Antibody Fv variants against a bacterial cytotoxin

The target was a bacterial cytotoxin with this sequence: MYKLKVPNDIAELIRNMHPYLKKKVRASLQTILSDPYSGKALKDELADLRSFRVGRFRVIYRISDQKLIEIVAIGPRENIYEETFRLLKRK

The starting Fv, numbered sequentially along each of its heavy and light chains, was: VH: QVQLQQSGPRLVRPSQTLSLTCAISGDSIDDRFRYWSWIRQSPSRGLEWLGRTSQLFPGKNDYAVSVKSRITVNPDTSRNQFTLQLNSVTPEDTALYYCARDPYYTDDPDGAYWGQGTLVTVSS VL: QSALTQPASVSGSPGQSITISCTGTSSDIGAYNFVSWYQQHPDKAPKVLLYDVSKRASGVSSRFSGSKSGNTASLTISGLQAEDQADYHCSSDTDSDQLVFGGGTKLTVL

Structure prediction before any mutation:
Amino acid sequence: MYKLKVPNDIAELIRNMHPYLKKKVRASLQTILSDPYSGKALKDELADLRSFRVGRFRVIYRISDQKLIEIVAIGPRENIYEETFRLLKRK
Amino acid sequence: QVQLQQSGPRLVRPSQTLSLTCAISGDSIDDRFRYWSWIRQSPSRGLEWLGRTSQLFPGKNDYAVSVKSRITVNPDTSRNQFTLQLNSVTPEDTALYYCARDPYYTDDPDGAYWGQGTLVTVSS
Amino acid sequence: QSALTQPASVSGSPGQSITISCTGTSSDIGAYNFVSWYQQHPDKAPKVLLYDVSKRASGVSSRFSGSKSGNTASLTISGLQAEDQADYHCSSDTDSDQLVFGGGTKLTVL
């Protein structure tokens, strides 16, 4: 059974969303948790990550080998992949 | 600074319902994706987790198998608190009861916070 | 008894290192990295030391470290001090959405 990890900065981002988007994002997290492979597998520098669509937004996450789903980023589709790449390079 | 303030009766008669409240300050039960738990401690059983609630998955509480037929944990976002109800208590439910914030959903270096505890005696 | 097995007691002298074990199963410690360690002095609430196996809570000395291998988690206290005399508890999340505790270990500093 998978467990979900939402880093503090992501949780704060969700807290500050418009109520309608917040509800959809929370529902997407439940879907991801129950069906971890439902998001689109990413390629190249992001190959270990998946993207789940929430309207114009994307939830970027990783499935790790300890049955853990880690939320990496949430943001508009137009720039989320570049933002995620920058976050990963900082590490 | 996060604080968990417990309240509720210290003496409950057998077959009645044990009810405790945990009020949160310095944090929001609604604004953070964390588990909020009830745990009890007795000399004979040590620490025993009872159940938890999360605002990430409203209505999907987890309960310990040993008490799941008798327990309810209720979040109250408007009062920034959560409650324990344990029905049909017996003297074996006598314990020191704690509320706590679990560290499982975040990389929070503050980890868990615990209330100071409420000793509940179940006796005639 | 307890879902996680800890030694009932351990002892050490000031300045020494000691290790407390916490053994579970492939459904808890072996399944996830959701292991926490708590220190509890007499008549006090437990205080978190470590979470996620090895991450220290704020204000916790680097003398406390944690690890796991297979189904066993370990808490190591280096440079043992008198104030380390306390009860130590481990916990883990499980495959069935249960949180489980060890039976506790009484550390005596001689």

Every structure here, and every gain, loss or tie, was estimated by computation rather than measured.

1. We begin with heavy Tyr104→Ile, in CDR-H3, which ranked better than the starting design and became the parent, the design on which further replacements were made. Neither side chain held a steady contact with the target. Elsewhere, light Asn33 gained a hydrogen bond to target Gln66, and light Tyr32 stopped resting against target Lys67. These indirect shifts did not clearly explain the gain.

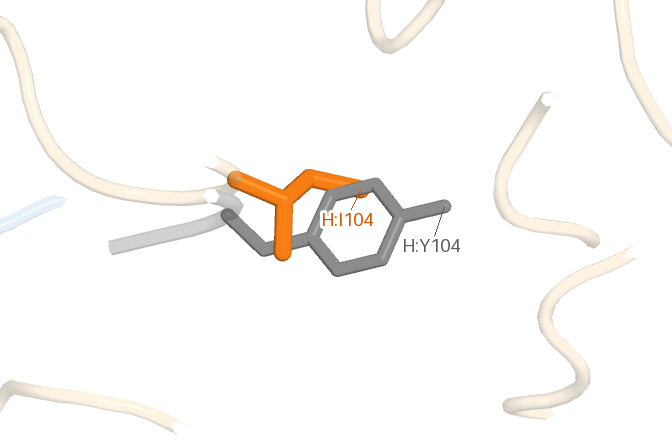
Heavy Tyr104→Ile, with the old side chain gray and the new one orange; target residues, blue in the close-ups, are too distant to appear here. Only one of the repeated predictions is pictured each time, with dashes for its possible hydrogen bonds; the text goes by what most predictions agree on, which may be fewer bonds.

2. In the same loop, heavy Asp107→Ile made predicted binding far weaker. The aspartate had only grazed target Lys5, Pro7 and Asn8, yet with isoleucine the antibody could not be placed reliably. A small, acidic residue may suit the neighborhood of that lysine better than a branched hydrocarbon does.

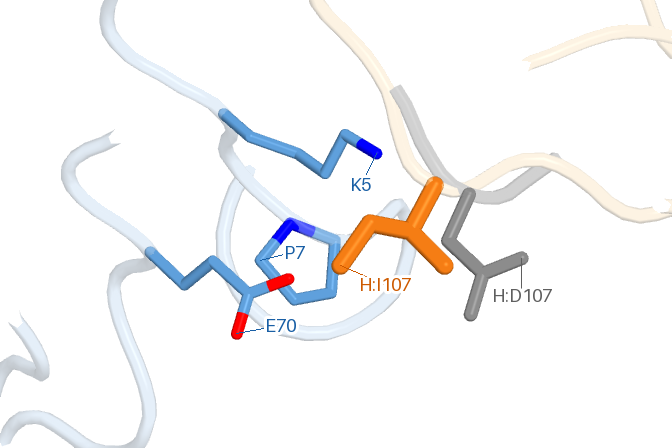
Heavy Asp107→Ile beside target Lys5, Pro7 and Glu70.

3. Light Tyr32→Met, in CDR-L1, gave a poorer predicted binder. The tyrosine had hydrogen-bonded to the backbone of target Met1 and lain against Lys3 and Gln66, whereas methionine merely brushed Gln66. Light Asn33 also lost its hydrogen bond to that glutamine, although heavy Thr106 gained a backbone bond with target Asn8. A flexible side chain with neither ring nor hydroxyl apparently could not do the tyrosine's work.

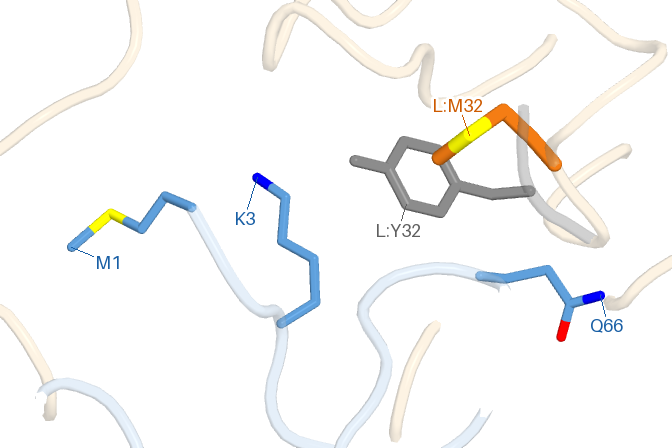
Light Tyr32→Met with target Met1, Lys3 and Gln66.

4. With heavy Tyr105→Gly, in CDR-H3, predicted binding was about unchanged, and the parent was kept. The tyrosine's packing and hydrogen bond with target Lys3 disappeared, but the backbone-to-backbone hydrogen bond with target Val6 survived. Among other shifts, light Asp52 lost its salt bridge to target Lys5, while heavy Asp107 gained a hydrogen bond to the backbone of target Asn8. The main chain seemed to matter more here than the ring.

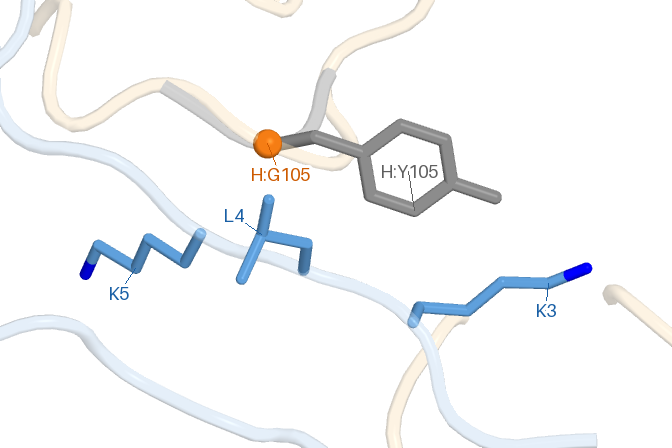
Heavy Tyr105→Gly alongside target Lys3, Leu4 and Lys5.

5. Heavy Leu56→Lys, heavy Asp108→Glu and light Asp97→Tyr came together, and the variant ranked far worse. In the parent, the CDR-H2 leucine had rested on target Leu29, heavy Asp108 had touched target Asn8, and light Asp97 had formed a salt bridge with target Lys3. No dependable model of the complex emerged. Putting a charge beside a hydrophobic residue or removing the salt bridge could have hurt, but the effects could not be separated.

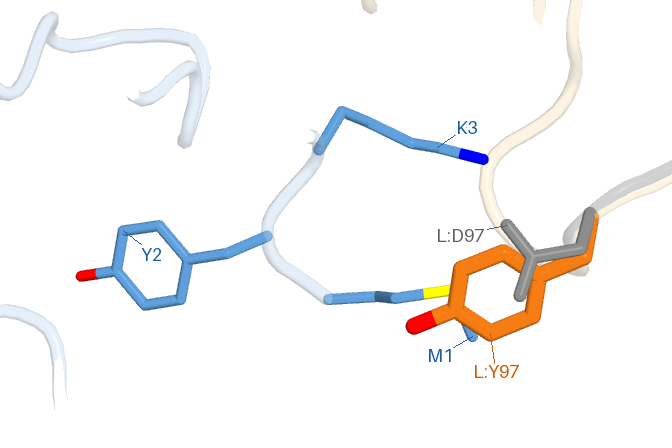
Light Asp97→Tyr, overlaid on the earlier design's pose, with target Met1, Tyr2 and Lys3.

6. Light Asn33→Glu, in CDR-L1, ranked about level with the parent and was not carried forward. The asparagine's hydrogen bond to target Gln66 was lost, and glutamate found no lasting partner. That bond was perhaps worth little, or was offset by a new backbone bond between heavy Thr106 and target Asn8.

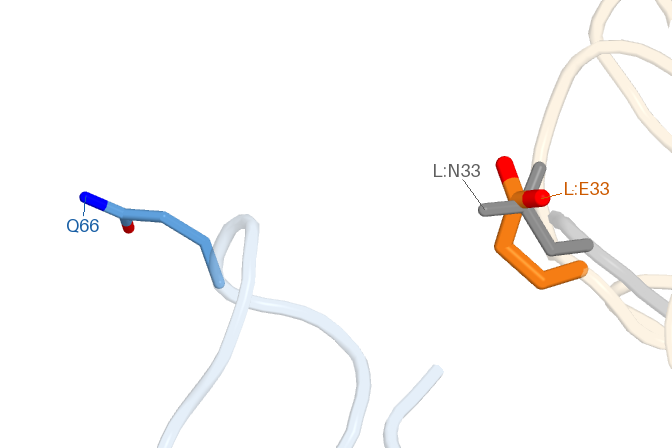
Light Asn33→Glu near target Gln66.

7. In CDR-L2, light Asp52→Asn weakened predicted binding. The aspartate had formed a salt bridge with target Lys5, while asparagine, similar in size but neutral, made no consistent contact. Light Lys55 no longer sat close to that same lysine, but any relief from repulsion was not enough. The comparison suggested that the negative charge itself was useful.

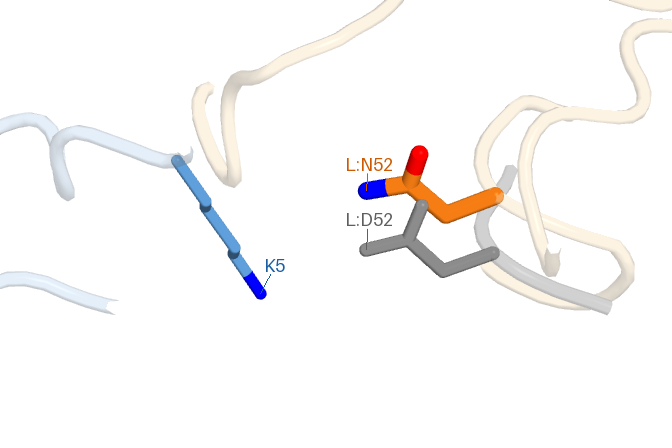
Light Asp52→Asn near target Lys5.

8. The combination of heavy Asp31→Tyr, heavy Leu56→Tyr and light Asn33→Ser was far inferior by the score. Before, heavy Asp31 had skimmed target Ala11, Arg15 and Arg26, heavy Leu56 had met target Leu29, and light Asn33 had bonded to target Gln66. Afterward, the antibody's placement was uncertain. The larger rings may have fitted poorly against the target's helices, though no single replacement could be blamed.

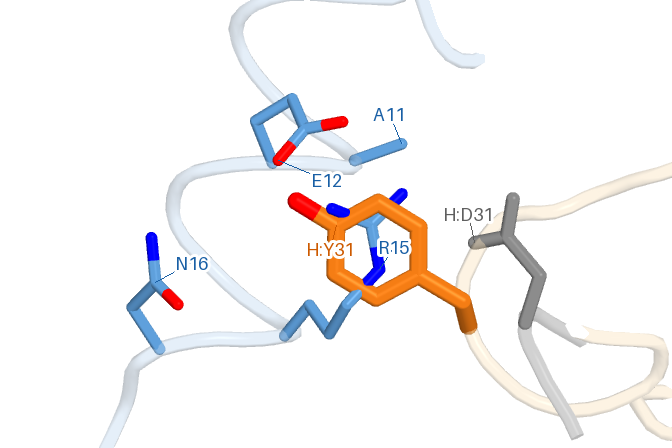
Heavy Asp31→Tyr, overlaid on the earlier design's pose, with target Ala11, Glu12, Arg15 and Asn16.

9. Back in CDR-H3, heavy Thr106→Tyr produced a much poorer predicted binder. Threonine had made only glancing contact with target Lys5 and Val6, and the variant had no convincing bound arrangement. Possibly there was too little room for a large ring right beside the backbone bond made by heavy Tyr105.

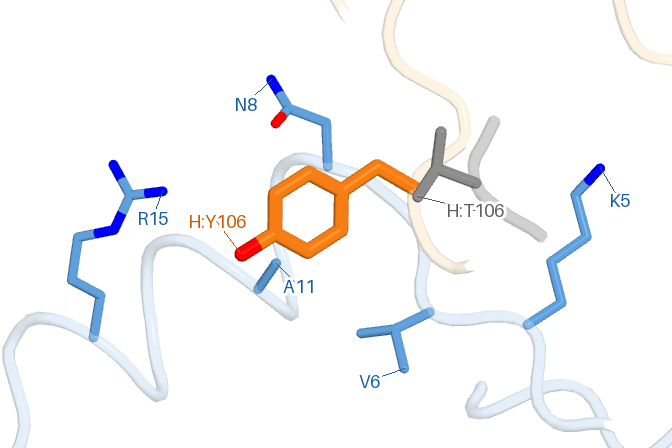
Heavy Thr106→Tyr among target Lys5, Val6, Asn8, Ala11 and Arg15.

10. The light Asp52→Gln variant was predicted to bind far worse. Glutamine removed the charge that had paired with target Lys5 and lengthened the side chain, and the complex could not be modelled with confidence. Both neutral amides had now lost to aspartate, which strengthened the case for the salt bridge. The extra length may account for the larger drop.

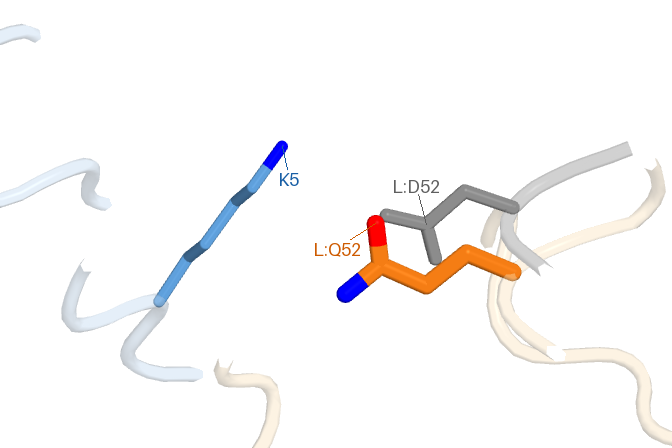
Light Asp52→Gln with target Lys5.

11. Heavy Tyr105→Asn, light Asp52→Ile and light Asp95→Asn together ranked worse. The new contacts were unclear because no reliable placement was found. Heavy position 105 had already tolerated losing its ring, and light Asp95 had scarcely reached target Met1. Suspicion therefore fell on the loss of the acid facing target Lys5, although this variant did not isolate it.

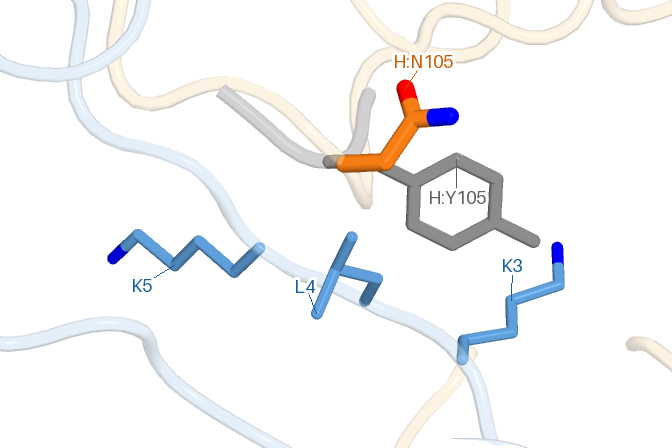
Heavy Tyr105→Asn beside target Lys3, Leu4 and Lys5.

12. In CDR-H1, heavy Arg32→Ile made predicted binding far stronger, and this variant became the parent. Arginine had hardly touched target Arg26, whereas isoleucine packed against it, and heavy Gln55 regained a backbone hydrogen bond to the same residue. Plausibly, removing a positive charge let the loop settle against this basic helix, where the hydrocarbon stem of an arginine can serve as a packing surface. Other shifts were mixed: light Phe34 gained contact with target Lys5, while heavy Arg34 lost its hydrogen bond to target Asn8 and came near the like-charged Arg15.

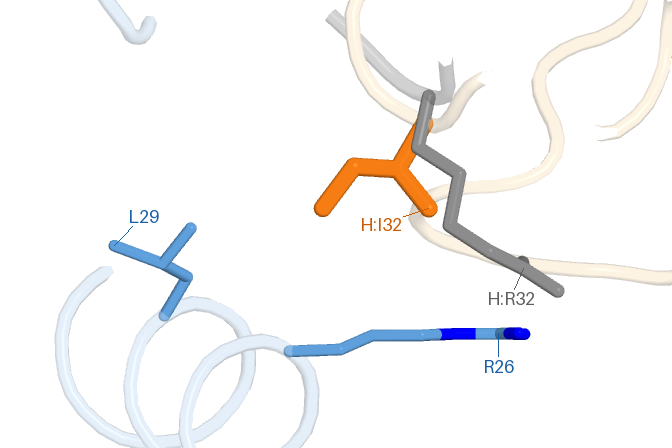
Heavy Arg32→Ile with target Arg26 and Leu29.

13. Heavy Phe33→Tyr, heavy Pro58→Ala and light Ala31→Gly gave a far poorer predicted binder than the new parent. Phenylalanine had nestled among target Val6, Ala11, Ile14, Arg15 and Leu29. Tyrosine added a hydrogen bond to the Ala11 backbone but lost Arg15 and Leu29. The proline's faint contacts with target Arg26 and Gln30 vanished, as did the backbone hydrogen bond from light Ala31 to target Gln66. A hydroxyl may be unwelcome in the largely hydrophobic patch around heavy position 33, but the other replacements could also have contributed.

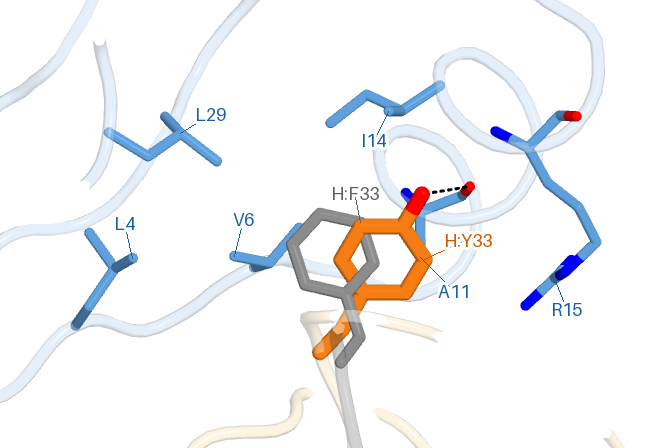
Heavy Phe33→Tyr among target Leu4, Val6, Ala11, Ile14, Arg15 and Leu29.

14. A variant carrying heavy Phe57→Tyr, heavy Tyr105→Leu and light Asp93→Tyr was inferior by the score. Both heavy positions kept their contacts, 57 with target Gln30 and Leu33, and 105 with target Leu4 and Val6. In CDR-L3, however, the salt bridge from light Asp93 to target Lys3 gave way to a marginal touch. That loss seemed the likeliest cause, despite a new salt bridge between light Asp95 and target Lys67.

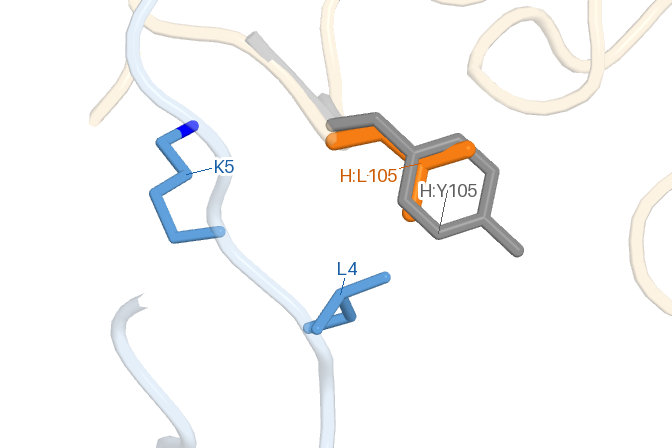
Heavy Tyr105→Leu beside target Leu4 and Lys5.

15. Heavy Tyr105→Gln on its own left predicted binding essentially the same, so the parent stayed. Like tyrosine, glutamine leaned on target Leu4 and kept the main-chain hydrogen bond with Val6. As with glycine, the position appeared to contribute chiefly through its backbone.

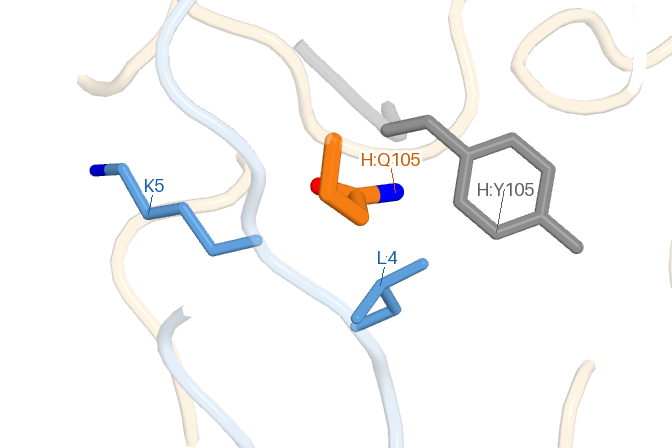
Heavy Tyr105→Gln beside target Leu4 and Lys5.

16. With heavy Ile32→Tyr, heavy Pro58→Lys and light Asp97→Asn, the antibody was predicted to bind better, and all three were carried forward. The tyrosine kept the packing against target Arg26 and extended it to Lys22. The new lysine only grazed Arg26, but nearby heavy Leu56 gained packing and a backbone hydrogen bond there. Light Asn97 replaced the salt bridge to target Lys3 with a hydrogen bond and touched Met1, while heavy Arg52 was no longer close to the like-charged Lys3. Broader coverage of the helix may have helped, but the credit belonged to the set.

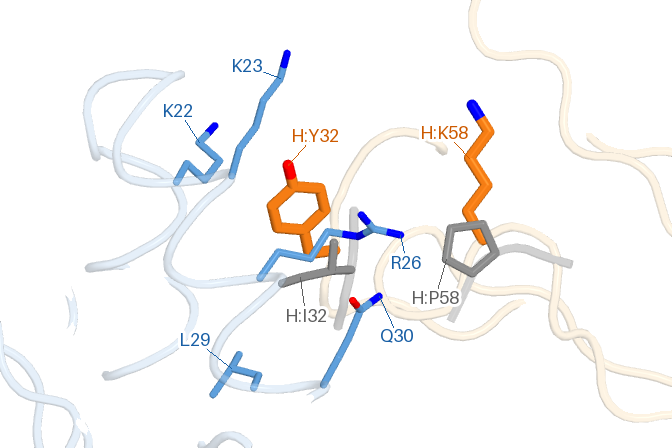
Heavy Ile32→Tyr and Pro58→Lys with target Lys22, Lys23, Arg26, Leu29 and Gln30.

17. Heavy Tyr105→Phe, light Phe34→Ile and light Asp93→Asn ranked far worse than that parent. All three original residues had engaged target Lys3, the rings by packing and the aspartate by a salt bridge, and light Phe34 had also contacted target Leu68. The variant yielded no trustworthy complex. Disturbing so much of the lysine's surroundings at once was a plausible cause.

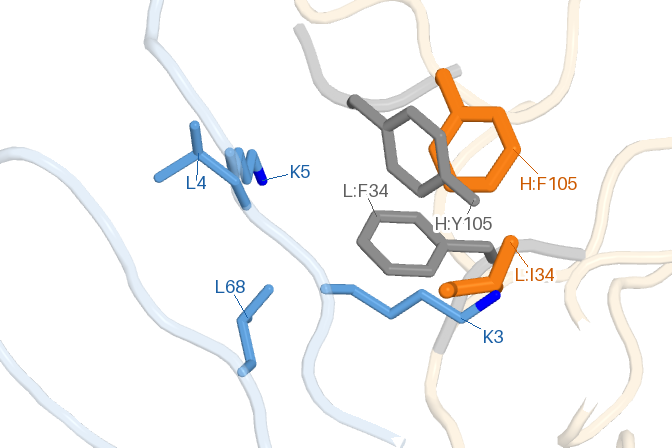
Heavy Tyr105→Phe and light Phe34→Ile, overlaid on the earlier design's pose, with target Lys3, Leu4, Lys5 and Leu68.

The best design overall was variant 16: VH: QVQLQQSGPRLVRPSQTLSLTCAISGDSIDDYFRYWSWIRQSPSRGLEWLGRTSQLFKGKNDYAVSVKSRITVNPDTSRNQFTLQLNSVTPEDTALYYCARDPIYTDDPDGAYWGQGTLVTVSS VL: QSALTQPASVSGSPGQSITISCTGTSSDIGAYNFVSWYQQHPDKAPKVLLYDVSKRASGVSSRFSGSKSGNTASLTISGLQAEDQADYHCSSDTDSNQLVFGGGTKLTVL

It differed from the start by heavy Arg32→Tyr, Pro58→Lys and Tyr104→Ile, and by light Asp97→Asn. It ranked far better than the starting Fv, and its interface was predicted with confidence.

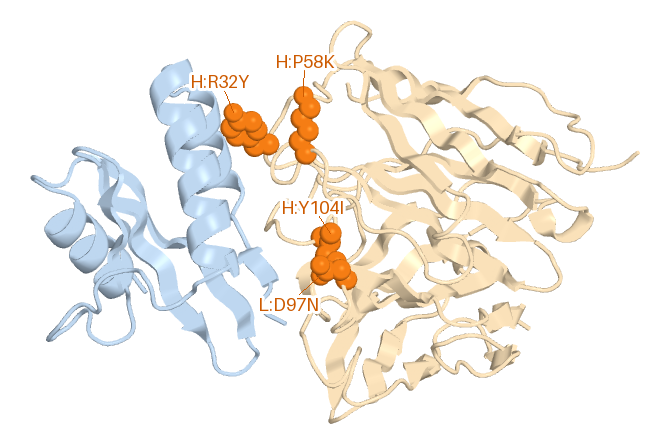
The whole final complex, with the target pale blue, the binder pale orange and the side chains that differ from the start as orange spheres.

So what did this target want? Along its helices, the predictions favored an uncharged packing residue at heavy 32, isoleucine or tyrosine, against target Arg26. They also favored keeping hydrophobic side chains at heavy Phe33, Leu56 and Phe57, which together covered target Val6, Ala11, Ile14, Leu29 and Leu33, although these positions were only changed in combinations.

Along the target's N-terminal strand, the predictions favored acids facing lysines: light Asp52 for Lys5 and, on less direct evidence, light Asp93 for Lys3, with the rings of light Tyr32 and Phe34 alongside. Heavy 105 supplied a backbone bond to target Val6 and accepted very different side chains.

The changes to avoid, by these predictions, were neutralizing those two acids, removing those light-chain rings, and placing bulky or hydrophobic side chains at heavy 106 or 107, where even a faint contact did not mean that a residue was free to change.